Shaping a minibinder for a Streptomyces HAMP domain protein

A lone tryptophan sits among the leucines, valines and phenylalanines of a mostly helical site on the target, a HAMP domain-containing protein from an unclassified Streptomyces. All structures and binding effects described here are inferred by computation, not observed.

The target sequence: MTEAPVRNPQPARGTAEGAGRDAVGEPELRELLAGLTAVRDGDFGTRLPHQSDGLLGEIATVFNGMVDQLSSVTSEVTRVAREVGSEGALGGQAHVPGASGSWADLTESVNAMAGNLTGQVRSI

The starting minibinder, 88 residues long: SREELEEILEELREAIEDLEEQLDEAGKRGDFEEALRVAARGARVAAIYYLLATIAGHSPEEIERVLRRLVRAIRSANEEFEEKARRS

Here is the predicted structure of the unmutated complex.
């Protein structure tokens, strides 16, 4: 069991039968599981659908915002490593506007390494 | 399950540590194409770790410590490269 749902009013829930009235809908849980599985497999292209209001909608918003930043950082760093390190394309730098904290530091440290490799190649 | 998530997080931490060691070895050999590739893979593994550990409710301080250790390993490898360049 991942997380217990918080007991919140859900105005659009429309509880008809009353059986399992505390139950979170299985389709929403399956979407969350799919998003987590995709991230585990390294797929930062996946986003949770933002169709619920309430707690599940807030979770989707936070998850998608985190994945946006991580996708930008990892995509740019991977691109630079391939272009500068493997293909010899000089001058490549990762550009991640809005990266903050340790992710900005990581991006900058990769850029410093790529720049040093570029400078070494150009000086021969 | 929660136990499976914690196992995955431990595997990710171990993978990050292995990549830090690979960075150190590549830096000492002056193999900065390899160091750059390892750094990029490290960024990807750290991103997966960061998201899953955050969702699992791990402390921000614990998560940040892992990320900063990786950044430090990248910087250390780059310092080795700069040292070797000054000798040539």
């Amino acid at each position: 069991m991942t997380e217990a749902p918080v007991r919140n009013p859900q105005p659009a829930r429309g509880t008809a039968e009353g059986a399992g009235r505390d139950a979170v809908g299985e389709p929403e849980l399956r979407e969350l599981l799919a998003g987590l599985t995709a991230v585990r497999d390294g797929d930062f292209g996946t986003r949770l659908p933002h169709q619920s209001d309430g707690l599940l909608g807030e979770i989707a918003t936070v998850f998608n915002g985190m994945v946006d930043q991580l996708s930008s950082v990892t995509s740019e760093v991977t691109r630079v490593a391939r272009e500068v390190g493997s293909e010899g394309a000089l001058g490549g730098q990762a550009h991640v506007p809005g990266a903050s904290g340790s992710w900005a530091d990581l991006t900058e440290s990769v850029n410093a390494m790529a720049g040093n490799l570029t400078g070494q190649v150009r000086s021969i | 399950s929660r136990e499976e998530l914690e196992e995955i997080l431990e595997e990710l931490r171990e993978a990050i540590e292995d990549l830090e060691e690979q960075l150190d070895e590549a830096g000492k050999r002056g193999d900065f194409e390899e160091a750059l590739r390892v750094a990029a893979r490290g960024a990807r593994v750290a991103a997966i770790y960061y998201l899953l550990a955050t969702i699992a409710g791990h402390s921000p301080e614990e998560i940040e410590r892992v990320l900063r250790r990786l950044v430090r390993a990248i910087r250390s490898a780059n310092e080795e490269f700069e040292e070797k360049a000054r000798r040539s």

The binder lays its second helix along the target's hydrophobic side chains, while its third follows the target from Ser102 to Gln120. Every replacement is made in the binder, and each mutant is compared with the reference, the best design so far.

Is the Ser1 to Thr mutant predicted to be the better binder? No, it is predicted to be worse. Neither residue makes steady contact from this terminal loop, and the mutant even gains contacts elsewhere, so the interface does not explain the loss.

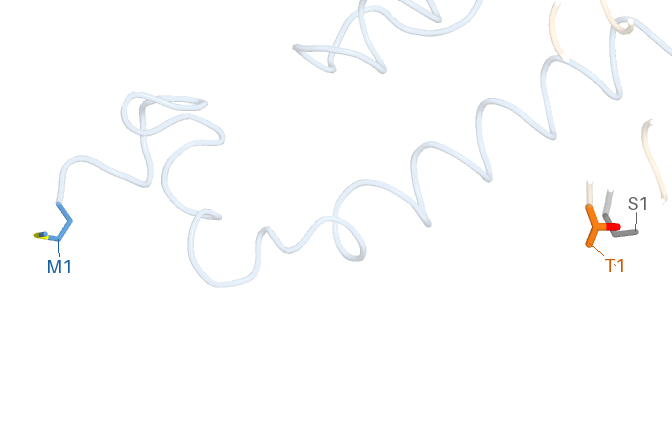
Ser1 to Thr near target Met1, with the old side chain gray, the new one orange and target residues blue. In every panel, a dashed line is a polar contact in that particular model; a bond that most other predictions lack is treated as absent in the text.

Suppose someone says that Glu33 to Gln with Arg44 to Phe improves binding: would you agree? The prediction disagrees, rating it far worse. In the reference, Glu33 rests against target Gly85 and Arg44 grazes target Asp41, Gly42, Phe44 and Thr74. The mutant cannot be placed reliably. A rigid ring may suit that partly polar edge poorly, but either replacement could be responsible.

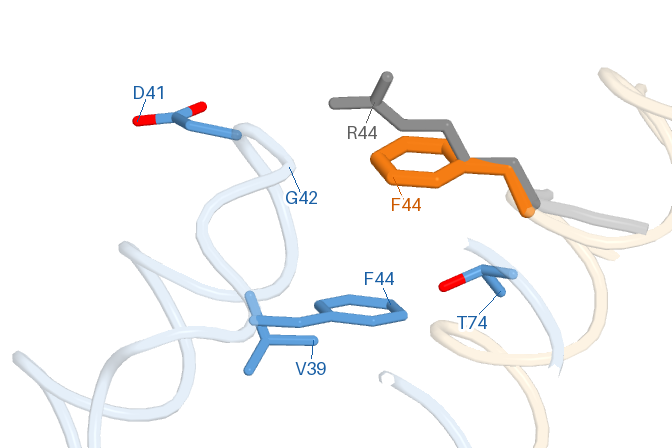
Arg44 to Phe beside target Asp41, Gly42, Phe44 and Thr74.

What is your verdict on Ala47 to Glu with Glu64 to Ser: help, hindrance or neither? A large hindrance to predicted binding. Ala47 nestles against target Phe44, Leu70 and Trp103, and Glu64 hydrogen-bonds to target Ser102. No dependable complex emerges for the mutant. Burying a charge among those hydrophobic residues is probably costly, and the shorter serine may not reach Ser102.

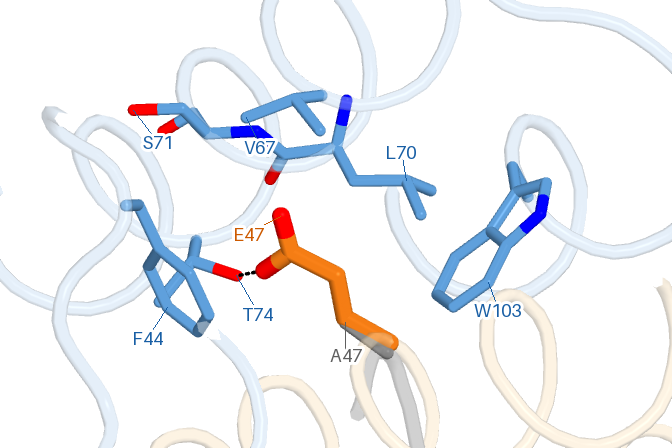
Ala47 to Glu among target Phe44, Leu70 and Trp103.

Is Phe32 to Leu an upgrade? Yes, it is a predicted upgrade, and it becomes the reference. Near the start of the second helix, phenylalanine only brushes target Leu117, whereas leucine settles against both Asn116 and Leu117. Elsewhere, binder Arg75 gains a salt bridge to target Asp105, while binder Ile48 loses target Val39. The smaller aliphatic side chain seems to fit this helix surface more closely than the ring.

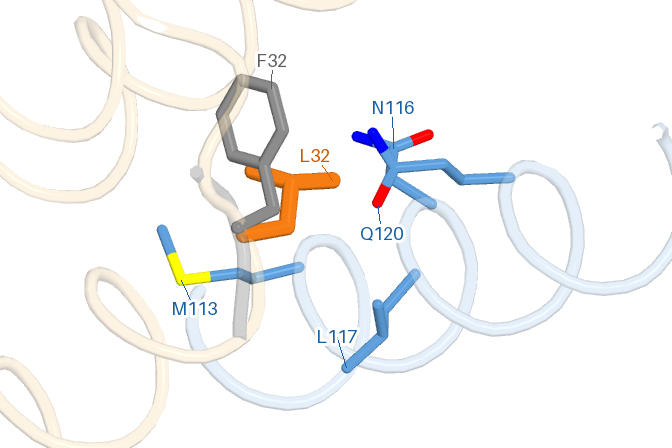
Phe32 to Leu beside target Asn116 and Leu117.

Would a mutant with Ala40 to Pro and Ala47 to Ile outcompete the reference? No, it is expected to lose by a wide margin. The alanines lie against target Val77 and against target Phe44 and Leu70, respectively, and without them the binder's placement is uncertain. Proline tends to break a helix, and isoleucine may crowd a tight spot.

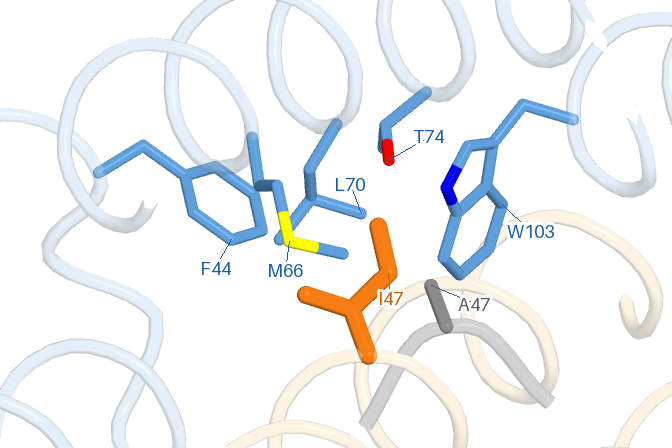
Ala47 to Ile facing target Phe44, Leu70 and Trp103.

Do Gly30 to His, Ala47 to Leu, Val71 to Ala and Ile74 to Thr together make a better binder? No, the prediction is far worse, with no trustworthy arrangement of the chains. Gly30, in a loop, only skims target Gln120. On the third helix, Val71 covers target Asp105 and Leu106, and Ile74 meets target Ser109. Trimming those two while enlarging position 47 could spoil the fit of both helices.

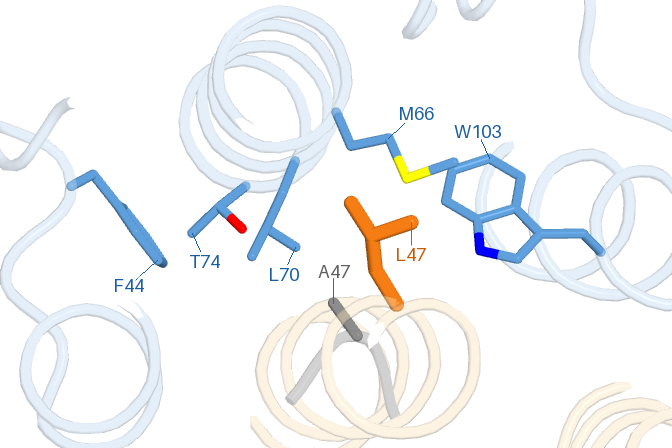
Ala47 to Leu near target Phe44, Leu70 and Trp103.

Would you agree that Ile8 to Met, Arg44 to Lys, Ala47 to Ser and Glu64 to Leu improve on the reference? The model disagrees and predicts weaker binding. Lysine loses the arginine's hydrogen bond to target Thr78 and its snug contact with Thr74, while leucine cannot hydrogen-bond to target Ser102. Ser47 keeps alanine's partners but brings a hydroxyl into oily surroundings. Position 8 still only grazes target Arg40. The cost may be spread over several changes.

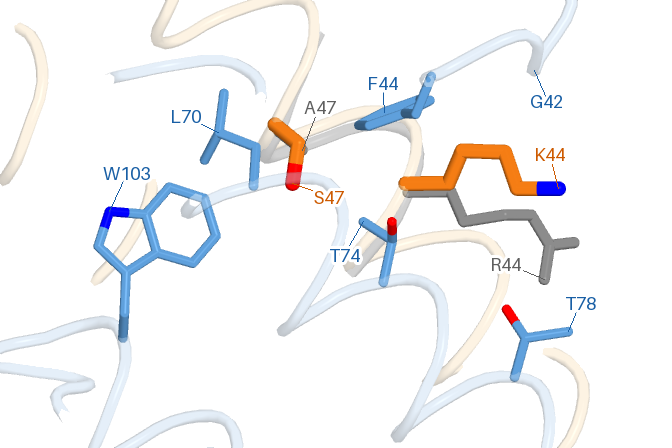
Ala47 to Ser and Arg44 to Lys with target Phe44, Leu70, Thr74 and Thr78.

Do Ile48 to Val and Leu51 to Ile help, hinder or do neither? Neither, as far as the prediction goes. Position 48 keeps target Phe44 and trades Gly42 for Arg40. Position 51 keeps target Val39 and Met66, gives up Phe63, and adds Phe44, Val67 and Leu70. This hydrophobic patch apparently accepts more than one shape.

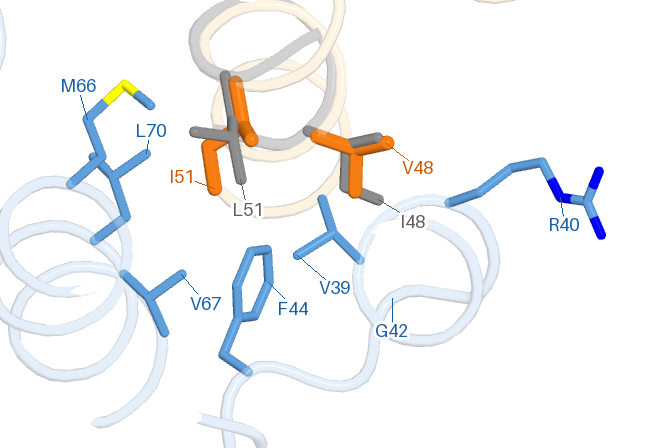
Leu51 to Ile and Ile48 to Val against target Val39, Arg40, Phe44 and Met66.

Is Leu36 to Phe with Ala47 to Val an upgrade? No, it is a large predicted downgrade. Phe36 retains target Ala81, Val84, Met113 and Ala114 and adds Val80 and Leu117, while Val47 adds target Val73 and Trp103. Yet binder Glu33, Ala40 and Arg44 all lose contacts. The extra bulk may prop the second helix away from the target, so touching more residues need not mean fitting better.

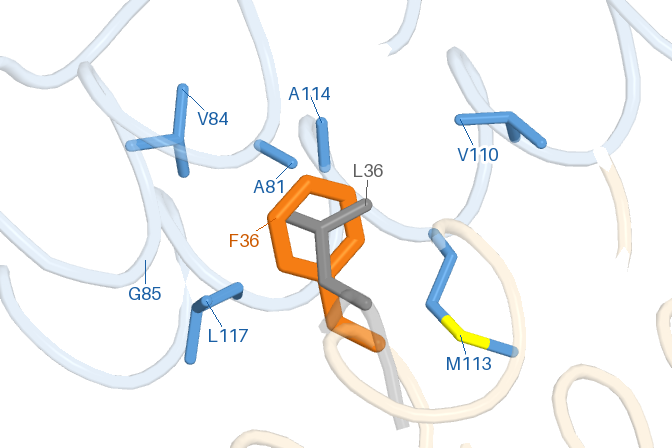
Leu36 to Phe among target Ala81, Val84, Met113 and Leu117.

Would Ile48 to Tyr with Leu51 to Phe beat the reference to the target? Plausibly not, since they are predicted to be evenly matched. Tyr48 keeps target Gly42 and Phe44 and hydrogen-bonds to the Gly42 backbone. Phe51 extends leucine's contacts to target Leu36, Val67 and Leu70, but binder Arg44 slips off target Thr74. There seems to be room for rings here, without a net reward.

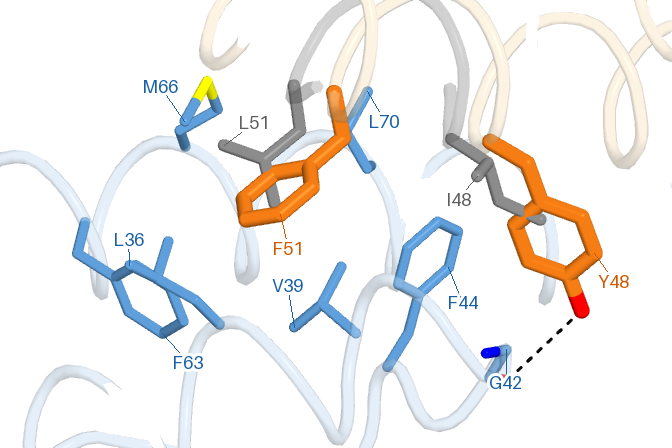
Leu51 to Phe and Ile48 to Tyr beside target Val39, Gly42, Phe44 and Phe63.

Is the mutant with Leu32 to Ile and Ala43 to Asn predicted to bind better? No, it comes out comparable. Ile32 keeps target Asn116 and Leu117 and reaches Gln120, and Asn43 adds target Val77 to Leu106. Meanwhile binder Leu36 loses target Ala114 and binder Ala40 loses Val77, so gains and losses may cancel.

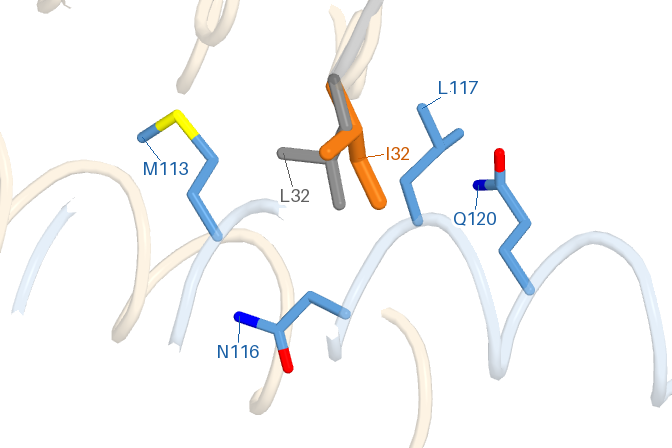
Leu32 to Ile beside target Asn116, Leu117 and Gln120.

Would you accept the claim that Ile8 to Ser with Ile48 to Ser is an improvement? The prediction supports it, and both are carried into the reference. On the first helix, position 8 skims target Arg40 as before. Ser48 leaves target Gly42 and Phe44 to sit against Val39 and hydrogen-bond to its backbone, and binder Leu52 picks up target Leu36. Tyr48 also made a backbone bond without a gain, so serine's small size may matter, though the two replacements are not separated.

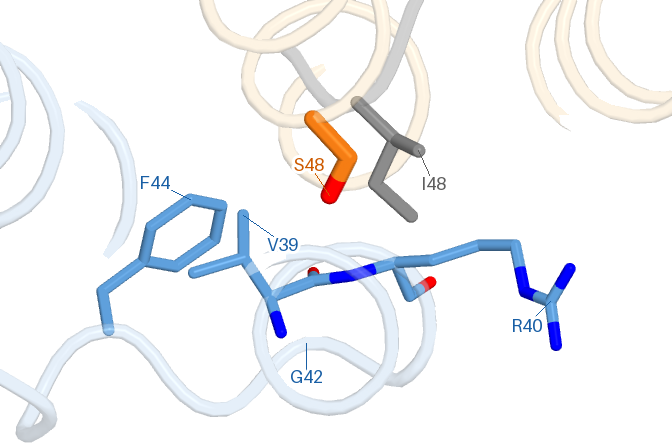
Ile48 to Ser next to target Val39, Arg40, Gly42 and Phe44.

How would you judge Arg44 to Lys with Arg68 to Gln: help, hindrance or neither? Neither, with predicted binding about level. Lys44 stays against target Thr74 but loses the hydrogen bond to Thr78. On the third helix, Gln68 hydrogen-bonds to target Ser102 and Asp105, where arginine merely brushed Ser102. One change may offset the other.

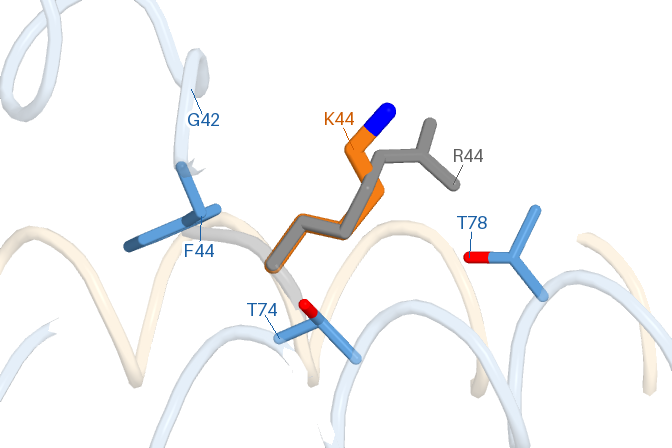
Arg44 to Lys near target Thr74 and Thr78.

Are Glu11 to Gln, Leu36 to Asn, Glu64 to Leu and Asn78 to Met together an upgrade? No, they are a steep predicted downgrade, leaving no reliable model of the complex. Glu11 has no steady partner, but the others reverse the chemistry of working contacts. Asparagine puts a polar amide where Leu36 fills a hydrophobic pocket. Leucine and methionine cannot reproduce the hydrogen bonds from Glu64 to target Ser102 and from Asn78 to target Asn116 and the Ser109 backbone.

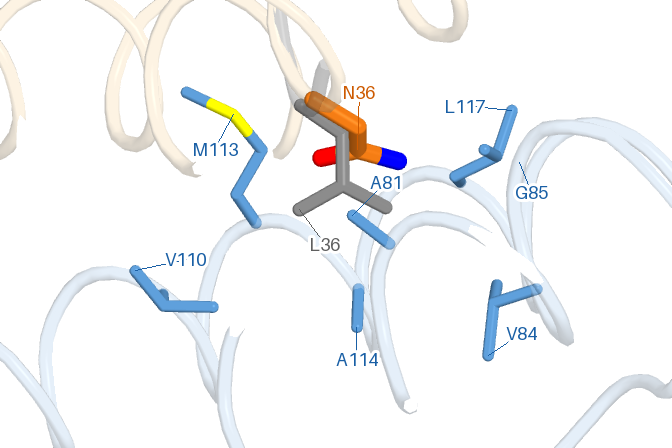
Leu36 to Asn, laid onto the earlier design's pose, among target Ala81, Val84, Met113 and Ala114.

Would Ile55 to Val with Arg68 to Gln outcompete the reference? Yes, in the model it plausibly would, and it becomes the new reference. Val55 meets target Leu36, where Ile55 had no steady contact. Gln68 again bonds to target Ser102 and Asp105, although the salt bridge from binder Arg75 disappears. The glutamine brought no net gain alongside Lys44, so the valine, the retained Arg44 or both may make the difference.

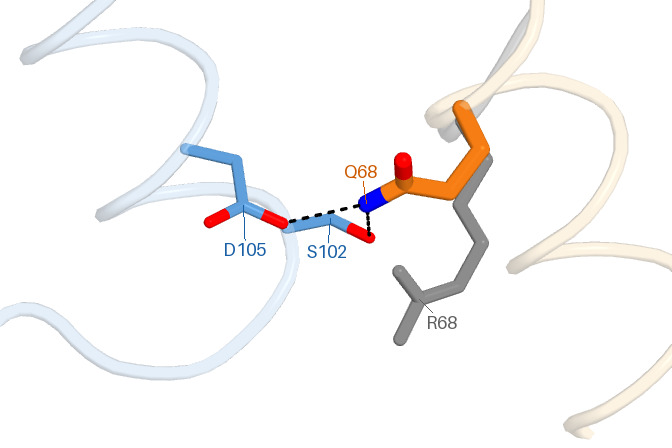
Arg68 to Gln facing target Ser102 and Asp105.

Is a mutant with Glu4 to Ala, Glu33 to Arg, Ala35 to Glu and Phe81 to Tyr predicted to be the better binder? Yes, and all four join the reference. Arg33 stays against target Gly85, hydrogen-bonds to its backbone and reaches Leu117. Glu35 keeps target Met113, Tyr81 keeps target Asn116 and Gln120, and position 4 still has no steady contact. The Arg75 salt bridge returns, while binder Asn78 loses its bond to Asn116. Arginine's long reach is an appealing explanation, but it is not tested alone.

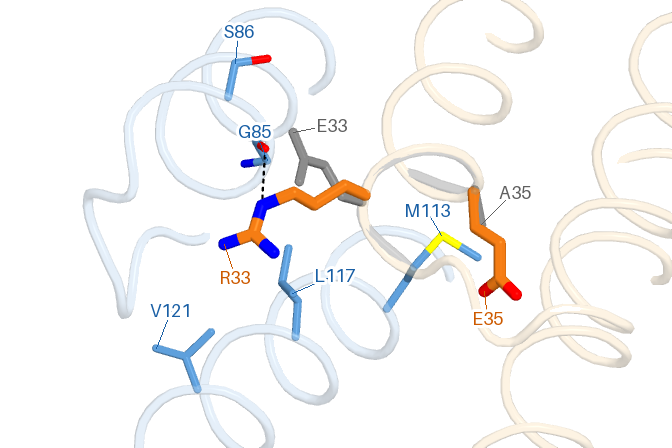
Glu33 to Arg and Ala35 to Glu near target Gly85, Met113 and Leu117.

Would you agree that Ala47 to Leu with Leu70 to Ser binds better? The prediction disagrees and rates it worse. Leu47 adds target Thr74 and Trp103 to alanine's contacts, but binder Arg44 loses Thr74 and binder Ser48 no longer rests on target Val39. On the third helix, Ser70 gives up leucine's contact with target Leu106. Crowding at one position and lost hydrophobic cover at the other could both contribute.

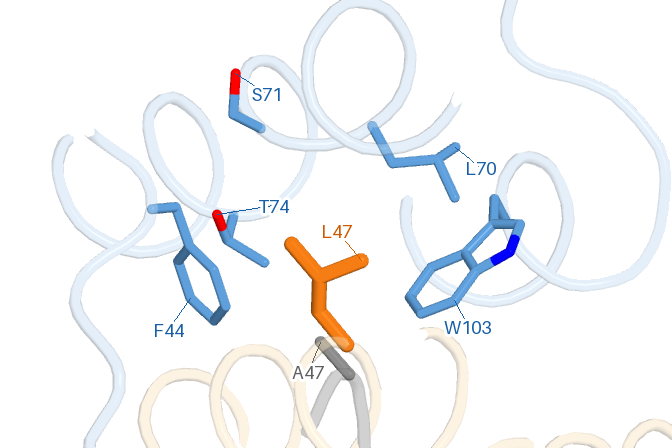
Ala47 to Leu against target Phe44, Leu70, Thr74 and Trp103.

The best design overall is the reference completed by Ala4, Arg33, Glu35 and Tyr81, which also carries Ser8, Leu32, Ser48, Val55 and Gln68. It is predicted to bind far better than the start, with a confidently modelled interface.

Its sequence: SREALEESLEELREAIEDLEEQLDEAGKRGDLREELRVAARGARVAASYYLLATVAGHSPEEIERVLQRLVRAIRSANEEYEEKARRS

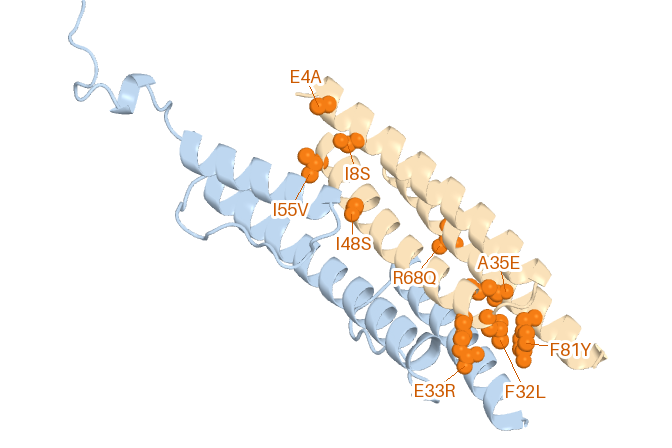
The final complex, with the target pale blue, the binder pale orange and side chains that differ from the start as orange spheres.

For this target, the predictions favor a closely fitting, largely hydrophobic second helix. Binder Leu32 lies against target Leu117, Leu36 fills the pocket of target Ala81, Val84, Met113 and Ala114, and Tyr50 covers target Met66, Leu70 and Trp103. Binder position 47, facing target Phe44 and Leu70, appears to want alanine: every mutant that changes it fares worse, though always alongside other replacements. Position 51 is more forgiving, accepting leucine, isoleucine or phenylalanine against target Val39 and Met66.

Around that core, the favored designs offer polar side chains. Binder Arg33 and Ser48 bond to the target backbone at Gly85 and Val39, while binder Glu64, Gln68 and Arg75 engage target Ser102 and Asp105, and binder Asn78 bonds to the target's Ser109 backbone. Between them, binder Leu67, Leu70, Val71 and Ile74 cover the target helix from Trp103 to Ser109. The predictions argue against extra bulk or polarity at binder positions 36 and 47, proline within the second helix, and stripping the third helix of its hydrophobic contacts or hydrogen bonds.